The starting design is a 120-residue nanobody that sits against a largely helical surface of its target, an ABM domain-containing protein.

Target sequence: MTTLHIDNTVHDYDSWKEAFDRYESFRKERGVRSYRIARDAADPQRVFVDLDFDDAGAATEFRGALEKIWATPLSQSQMIGHGAPMLLDVVVSRTL

Starting nanobody: QVQLVESGGGLVQPGGSLRLSCAASGFTISRAEMSWVRQAPGEGFEWVSSIDPDGNTEDGDSAKGRFTTSRDDAKNTLYLQMSNLQPEDTGVYYCATDYEDDDGQATFSWGQGTQVTVSS

The two are predicted to dock like this:
Amino acid sequence: MTTLHIDNTVHDYDSWKEAFDRYESFRKERGVRSYRIARDAADPQRVFVDLDFDDAGAATEFRGALEKIWATPLSQSQMIGHGAPMLLDVVVSRTL
Amino acid sequence: QVQLVESGGGLVQPGGSLRLSCAASGFTISRAEMSWVRQAPGEGFEWVSSIDPDGNTEDGDSAKGRFTTSRDDAKNTLYLQMSNLQPEDTGVYYCATDYEDDDGQATFSWGQGTQVTVSS
């Protein structure tokens, strides 16, 4: 499993989440199997998204698509900034 | 199925001009916000310009005064007229769209790009 880790800073979480939710079919069509959204407890405008893929190639392609999306003003109304997306090879996952 | 195909790139000398085309299929470009984005070798993506459904254009800093974005709704085609090209304009130029279907689901589509090379 490959996870694309995304570190965003957003203007307003509820507005960002509404926009995020509109792209559910896009994520599904591009091979996202599941995802997690977390906010920094000390900085609620800092939003982390992990997108899970079965195929590492699909994750790489999604990273490229995301970087193109971020270049356009279409996404910038919701975001202050972002870190470089990270491709993570998940080697251990446990529930205790 | 949404498809975008860029064309019109090539090799030009500094000060030259090119017109890029982006042929769209699977949606009507007059309903969407359309953008031009470029990537120089070894660099991130840079916004060039956009045109909204009303035909209003916005330009990025690198495009102001030199590039003009337009569209032909009858041909479902987006254009970028570039003039006074400089070596810094070298890169792959992409057209992109964000549109929403009748179910309120958004998608983002992107072409394969067309290479522009300004020799120095």

Residues are numbered sequentially along each chain, not by an antibody scheme. The binder's CDR3 loop supplies much of the interface. Its Asp98 hydrogen-bonds to target Tyr23, Glu100 forms a salt bridge with target Arg22, and Gln105 and Ala106 lie along target Arg22, Tyr23 and Ser25. Further along the loop, Phe108 rests among target Phe26, Lys68, Ile69 and Thr72. Framework residues Phe45, Tyr94 and Trp110 gather around target Lys68, while framework Trp47 meets target Pro73 and Glu33 of CDR1 meets target Leu74.

All structures and effects on binding here are computational predictions, not measurements. Each trial mutates the best binder so far, called the template, and is compared with it.

In trial 1, the A106Q variant's affinity is estimated to be close to the template's. Like alanine, glutamine lies against target Arg22 and Tyr23 and makes a backbone-to-backbone hydrogen bond with Arg22. Such a bond needs no particular side chain, which may explain the tolerance.

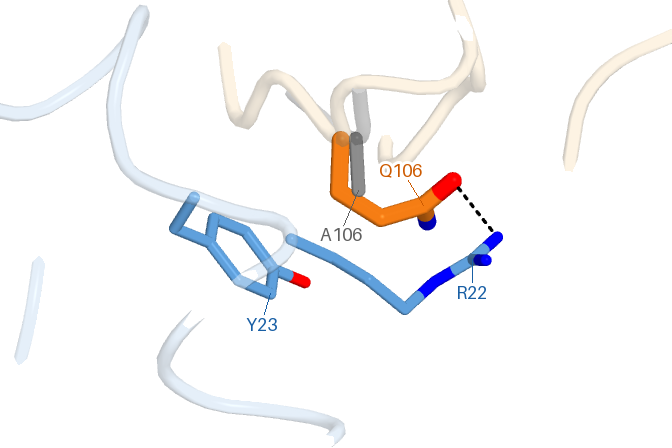
A106Q beside target Arg22 and Tyr23, with the old side chain in gray, the new one in orange and target residues in blue. Throughout, dashed lines are the polar contacts of just the one model drawn; the discussion ignores those that don't recur across predictions.

In trial 2, the G104W variant shows essentially unchanged predicted binding. This CDR3 glycine only grazes target Arg22, and tryptophan does no more, so its large ring apparently finds little surface to cover.

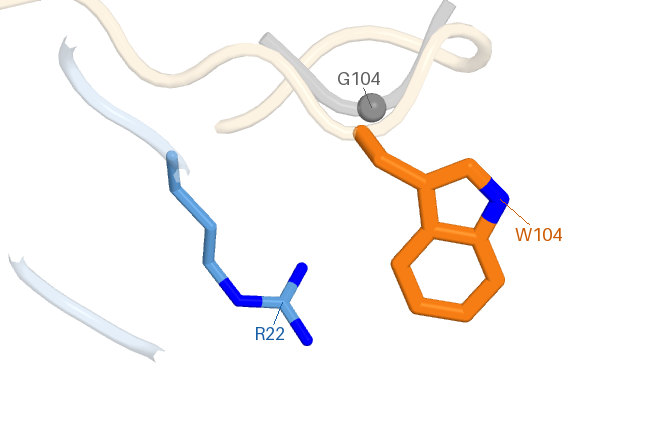
G104W near target Arg22.

Trial 3, G104K, is expected to leave affinity intact. Lysine also stays at the fringe of target Arg22. The salt bridge from binder Glu100 to that arginine disappears, suggesting that it contributes little.

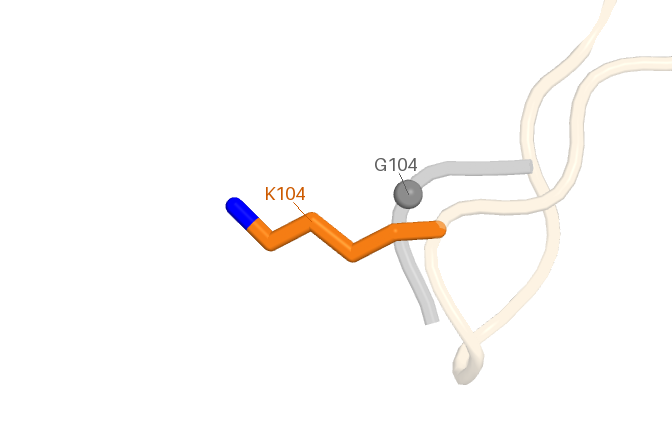
G104K, with no target residue near enough to be drawn.

Trial 4 checks F108L in silico, and it looks like a wash. Leucine keeps the ring's contacts with target Phe26 and Ile69, gives up Lys68 and Thr72, and reaches Tyr23. Binder Trp47 meanwhile picks up target Thr72. A smaller hydrophobic side chain seems adequate here.

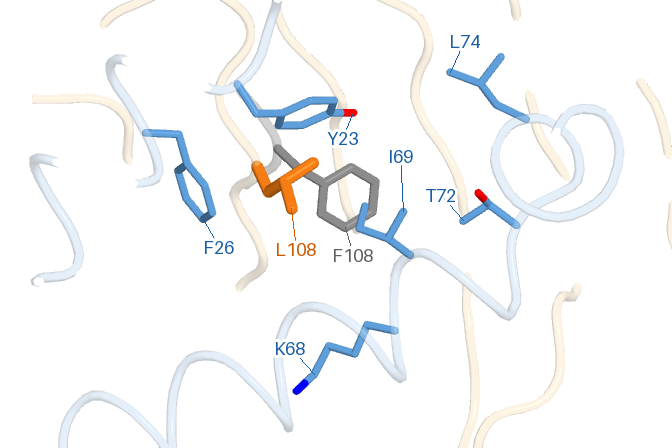
F108L among target Tyr23, Phe26, Lys68, Ile69, Thr72 and Leu74.

In trial 5, the Q105D/A106Y form is predicted to grip the target about as tightly as the template. Aspartate retains glutamine's hydrogen bond to the side chain of target Ser25, but not the one to its backbone. Tyrosine repeats alanine's contacts, and the binder's Glu100 salt bridge again drops out without evident cost.

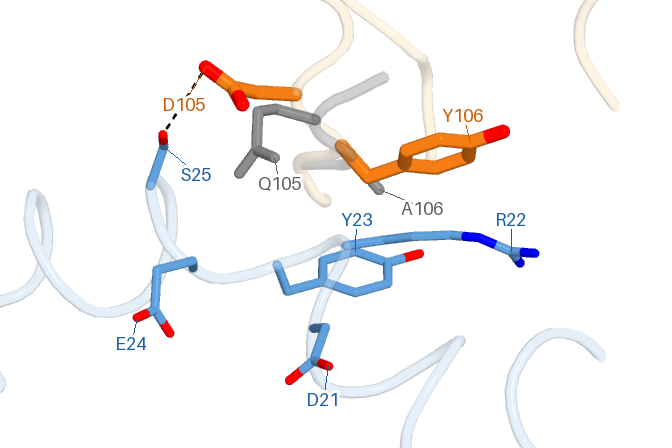
Q105D/A106Y along target Asp21 through Ser25.

In trial 6, the G104D variant's estimated affinity is near the template's. Aspartate hardly reaches target Arg22, although neighboring binder Gln105 gains a hydrogen bond to the backbone of target Glu24. Aromatic, positive and negative side chains have now fared alike at 104, as one would expect at the edge of an interface.

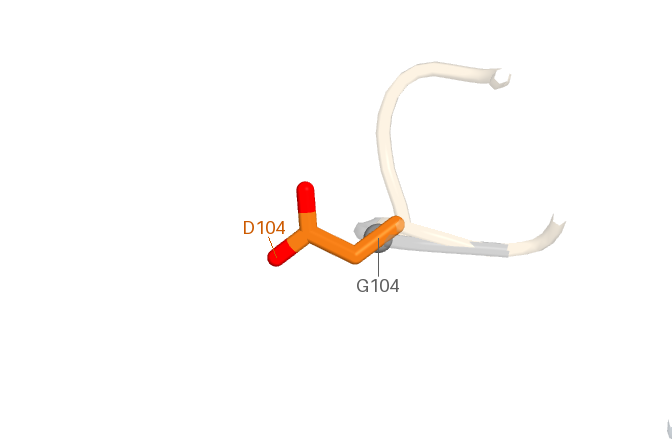
G104D, with no target residue within drawing distance.

In trial 7, the E100Q/G104S variant shows about the same computed binding. Glutamine removes the charge at 100, reducing the salt bridge with target Arg22 to a glancing contact. Serine, like glycine, only brushes that arginine.

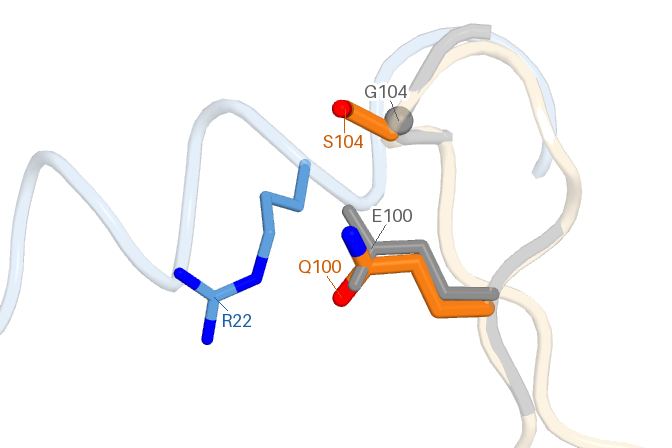
E100Q/G104S near target Arg22.

Trial 8, A106D, is expected to preserve affinity. Aspartate keeps alanine's contacts and adds a salt bridge to target Arg22. However, binder Glu100 loses its own bridge, and binder Gln105 loses its bond to the backbone of target Ser25. The arginine appears to exchange one acidic partner for another.

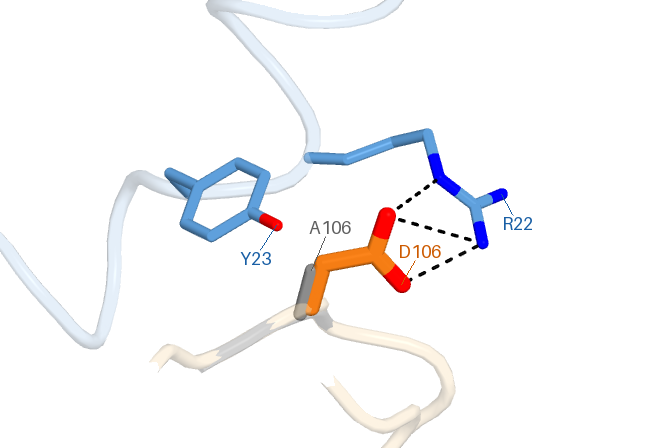
A106D beside target Arg22 and Tyr23.

Trial 9 models E33Y/A106Y, and the result looks like a draw. Tyrosine at 33 leans on target Leu74 as glutamate does, and tyrosine at 106 keeps alanine's backbone bond and neighbors. Neither ring finds a new partner.

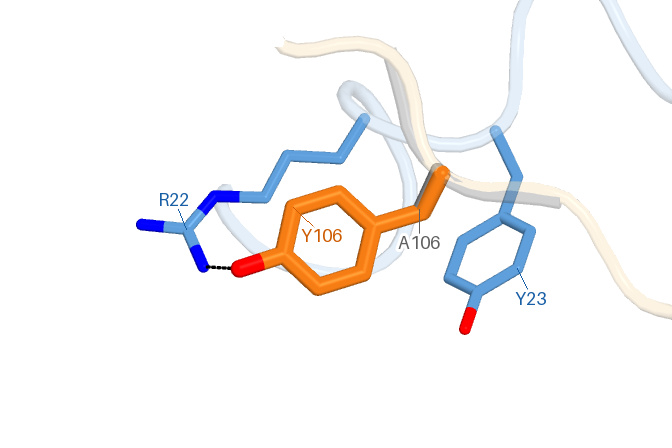
A106Y beside target Arg22 and Tyr23.

In trial 10, the E100V form is predicted to hold the target about as firmly. Valine gives up the salt bridge to target Arg22 and makes no lasting contact of its own. This mutation shows most directly that the bridge is dispensable in this template, perhaps because water solvates the separate charges nearly as well as they stabilize each other.

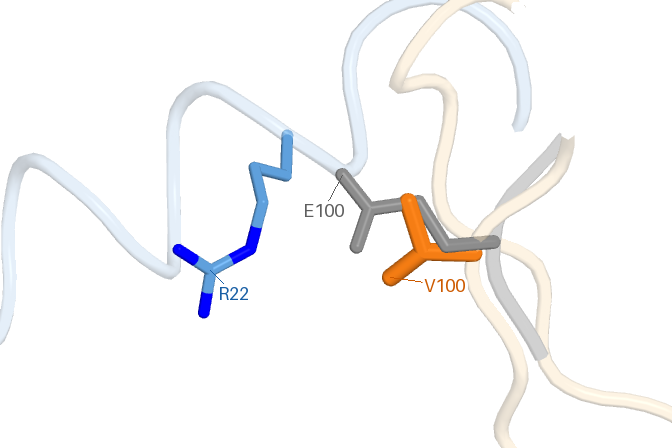
E100V near target Arg22.

In trial 11, the D98W/E100D variant's affinity is estimated to be similar to the template's. Tryptophan retains the hydrogen bond to target Tyr23 and the contact with Leu74, and now also presses against Tyr23, Ile69 and Thr72. The shorter acid at 100 still pairs with target Arg22, while binder Phe108 loses target Thr72. The contacts do not make clear why the broader packing brings no gain.

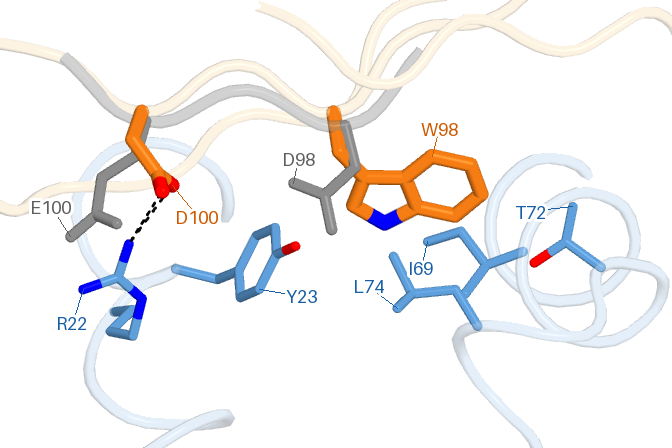
D98W/E100D with target Arg22, Tyr23, Ile69, Thr72 and Leu74.

In trial 12, the S50I/F108Y variant shows poorer predicted binding. In the template, Ser50 of CDR2 skims target Pro73, and binder Phe108 occupies a largely nonpolar site. The variant cannot be placed reliably on the target, so its contacts are unknown. Burying a hydroxyl at 108 could be costly, as could added bulk at 50, but the trial does not separate them.

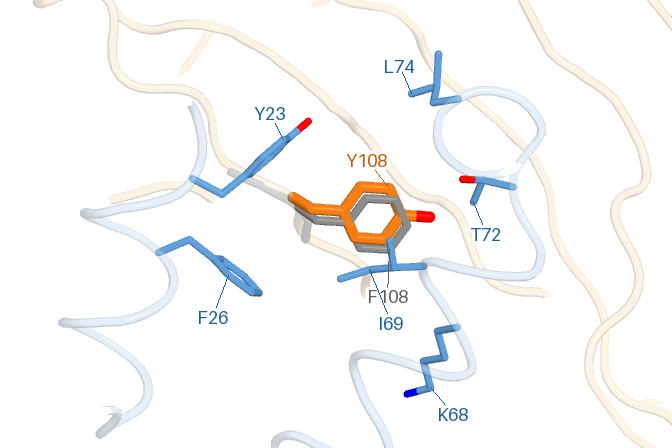
F108Y with target Tyr23, Phe26, Lys68, Ile69, Thr72 and Leu74.

Trial 13, S35N, is expected to leave affinity much as it is. Serine in CDR1 lightly touches target Thr72 and Pro73, and the longer asparagine settles against Thr72, apparently too small a change to matter. The starting design is still the template.

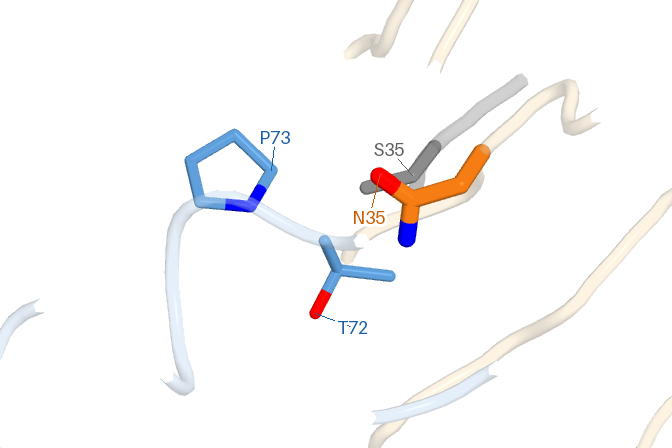
S35N beside target Thr72 and Pro73.

Trial 14 tests D98N/Q105W in silico, and it looks like an upgrade. Asparagine keeps aspartate's hydrogen bond to target Tyr23 and its contact with Leu74, but carries no charge. Tryptophan trades glutamine's hydrogen bonds to target Ser25 for a broad contact across Arg22, Glu24 and Ser25. The gain may come from that coverage, from removing a charge beside a leucine, or from both. The two mutations enter the template.

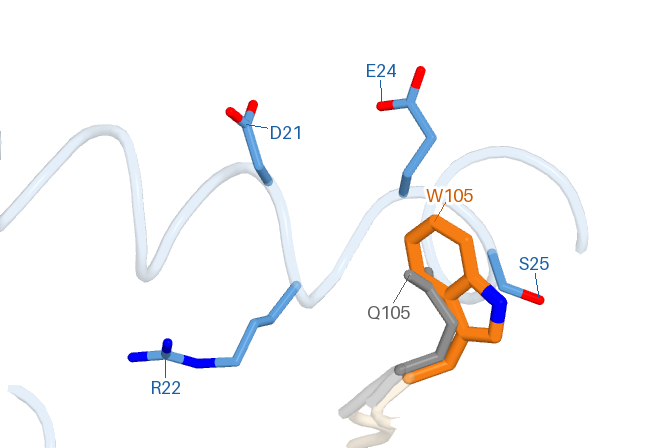
Q105W against target Asp21, Arg22, Glu24 and Ser25.

In trial 15, the N98F form is predicted to grip the target more tightly. Phenylalanine gives up the hydrogen bond to target Tyr23 and lies against Ile69 and Thr72 as well as Leu74. This patch seems to reward a nonpolar ring of suitable size. Tryptophan reaches the same residues without benefit in trial 11, but it is bulkier, has a polar NH and is tested there with E100D in a different template. Phe98 is carried forward.

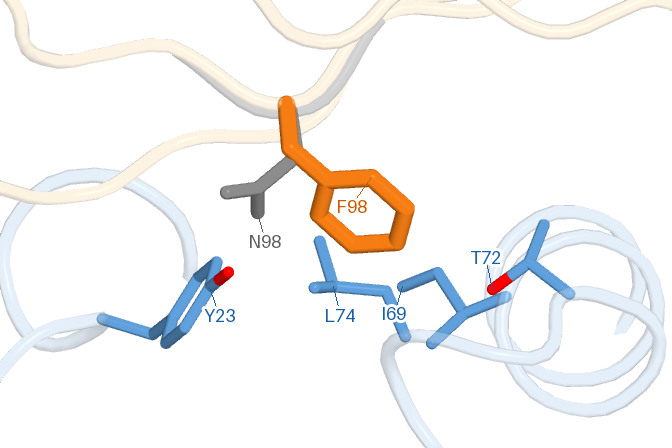
N98F among target Tyr23, Ile69, Thr72 and Leu74.

In trial 16, the T107Y variant's affinity is estimated to be far higher than the template's. Threonine in CDR3 scarcely reaches target Tyr23 and Phe26, whereas tyrosine lies along Ser25, Phe26 and Glu29. Residues three or four apart share a face of a helix, so one long, flat side chain can cover them together. Binder Phe108 also gains target Ala65, and binder Trp110 gains target Glu61, suggesting that the whole segment seats more closely. Tyr107 joins the template.

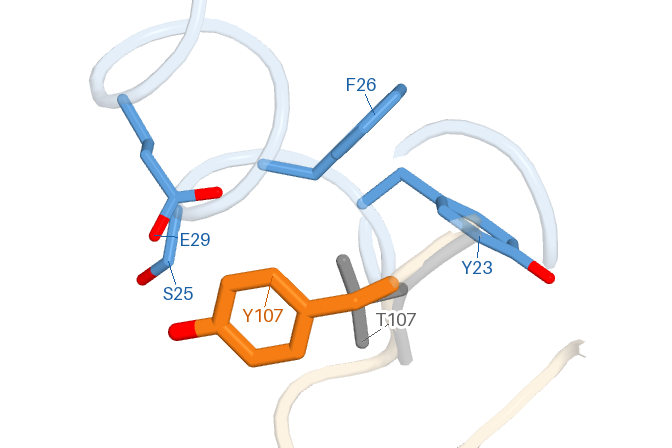
T107Y along target Tyr23, Ser25, Phe26 and Glu29.

In trial 17, the F98K variant shows far poorer computed binding. In the current template, Phe98 is surrounded by target Tyr23, Ile69, Thr72 and Leu74. With lysine, no trustworthy binding arrangement emerges. A likely reason is that it removes the ring and brings a positive charge to a mostly nonpolar patch.

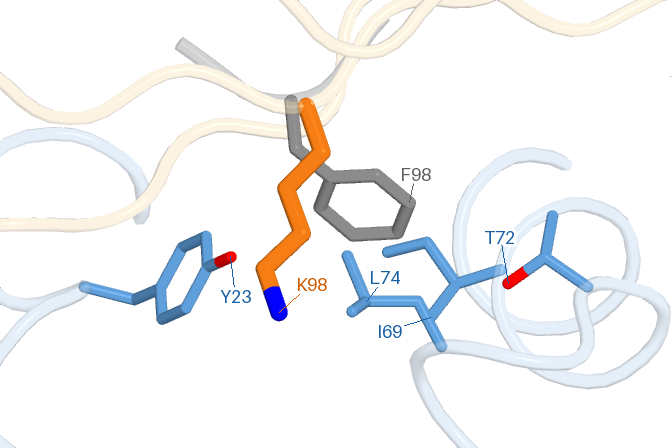
F98K, laid onto the template's pose, with target Tyr23, Ile69, Thr72 and Leu74.

Trial 18, W105H/Y107L, is expected to lower affinity sharply. Of tryptophan's target contacts, histidine keeps only Ser25, and of tyrosine's, leucine keeps only Phe26. The binder also loses its Glu100 salt bridge and the contacts from Phe108 to target Ala65 and from Trp110 to target Glu61. The smaller side chains seem unable to span the helix surface, although their shares of the loss are unknown.

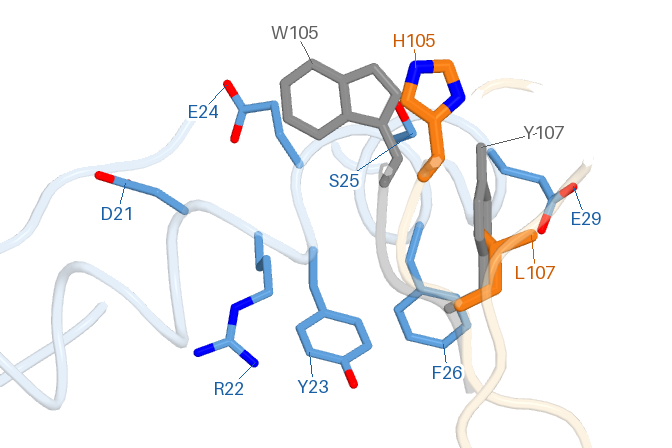
W105H/Y107L along target Asp21 through Phe26 and Glu29.

Trial 19 checks F98L/F108Y in silico, and it looks like a major downgrade. The template's phenylalanines both touch target Ile69 and together cover a surface running from Phe26 and Ala65 to Leu74. The variant's placement is too uncertain to read contacts from. F108Y also appears in the loss in trial 12, which casts suspicion on its hydroxyl, but it is never tested alone, and leucine may fill the site at 98 poorly.

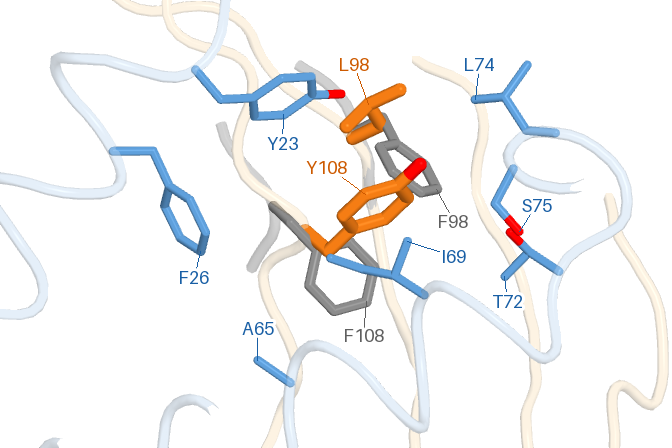
F98L/F108Y, laid onto the template's pose, with target Tyr23, Phe26, Ala65, Ile69, Thr72, Leu74 and Ser75.

The best design overall is the one from trial 16, which carries D98F/Q105W/T107Y relative to the start. It is predicted to bind far better than the starting nanobody, and its interface is modelled with confidence.

Final nanobody: QVQLVESGGGLVQPGGSLRLSCAASGFTISRAEMSWVRQAPGEGFEWVSSIDPDGNTEDGDSAKGRFTTSRDDAKNTLYLQMSNLQPEDTGVYYCATFYEDDDGWAYFSWGQGTQVTVSS

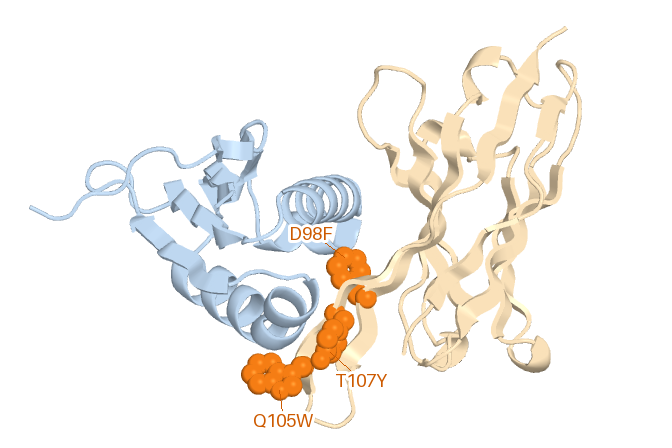
The final complex, with the target in pale blue, the binder in pale orange and the D98F/Q105W/T107Y side chains as orange spheres.

Against this target, the predictions favor aromatic side chains in CDR3 wherever there is surface for them to cover. The clearest cases, each isolated by a single mutation, are binder Tyr107 along target Ser25, Phe26 and Glu29, and binder Phe98 against target Tyr23, Ile69, Thr72 and Leu74. Binder Trp105 over target Arg22, Glu24 and Ser25 fits the pattern, though its evidence comes from paired mutations. Binder position 108 suits a hydrophobic residue, phenylalanine or, at least in the starting design, leucine. Around these, binder 106 supplies a backbone hydrogen bond with every side chain tried. Framework Val37, Phe45, Tyr94 and Trp110 surround target Lys68, and framework Trp47 covers target Thr72 and Pro73, though no trial varies them.

The predictions offer little reward for adding bulk or charge at binder 104 and 106, or for rearranging salt bridges to target Arg22. They disfavor lysine at binder 98 and smaller side chains at 105 and 107 together, and they give reason for caution with tyrosine at 108.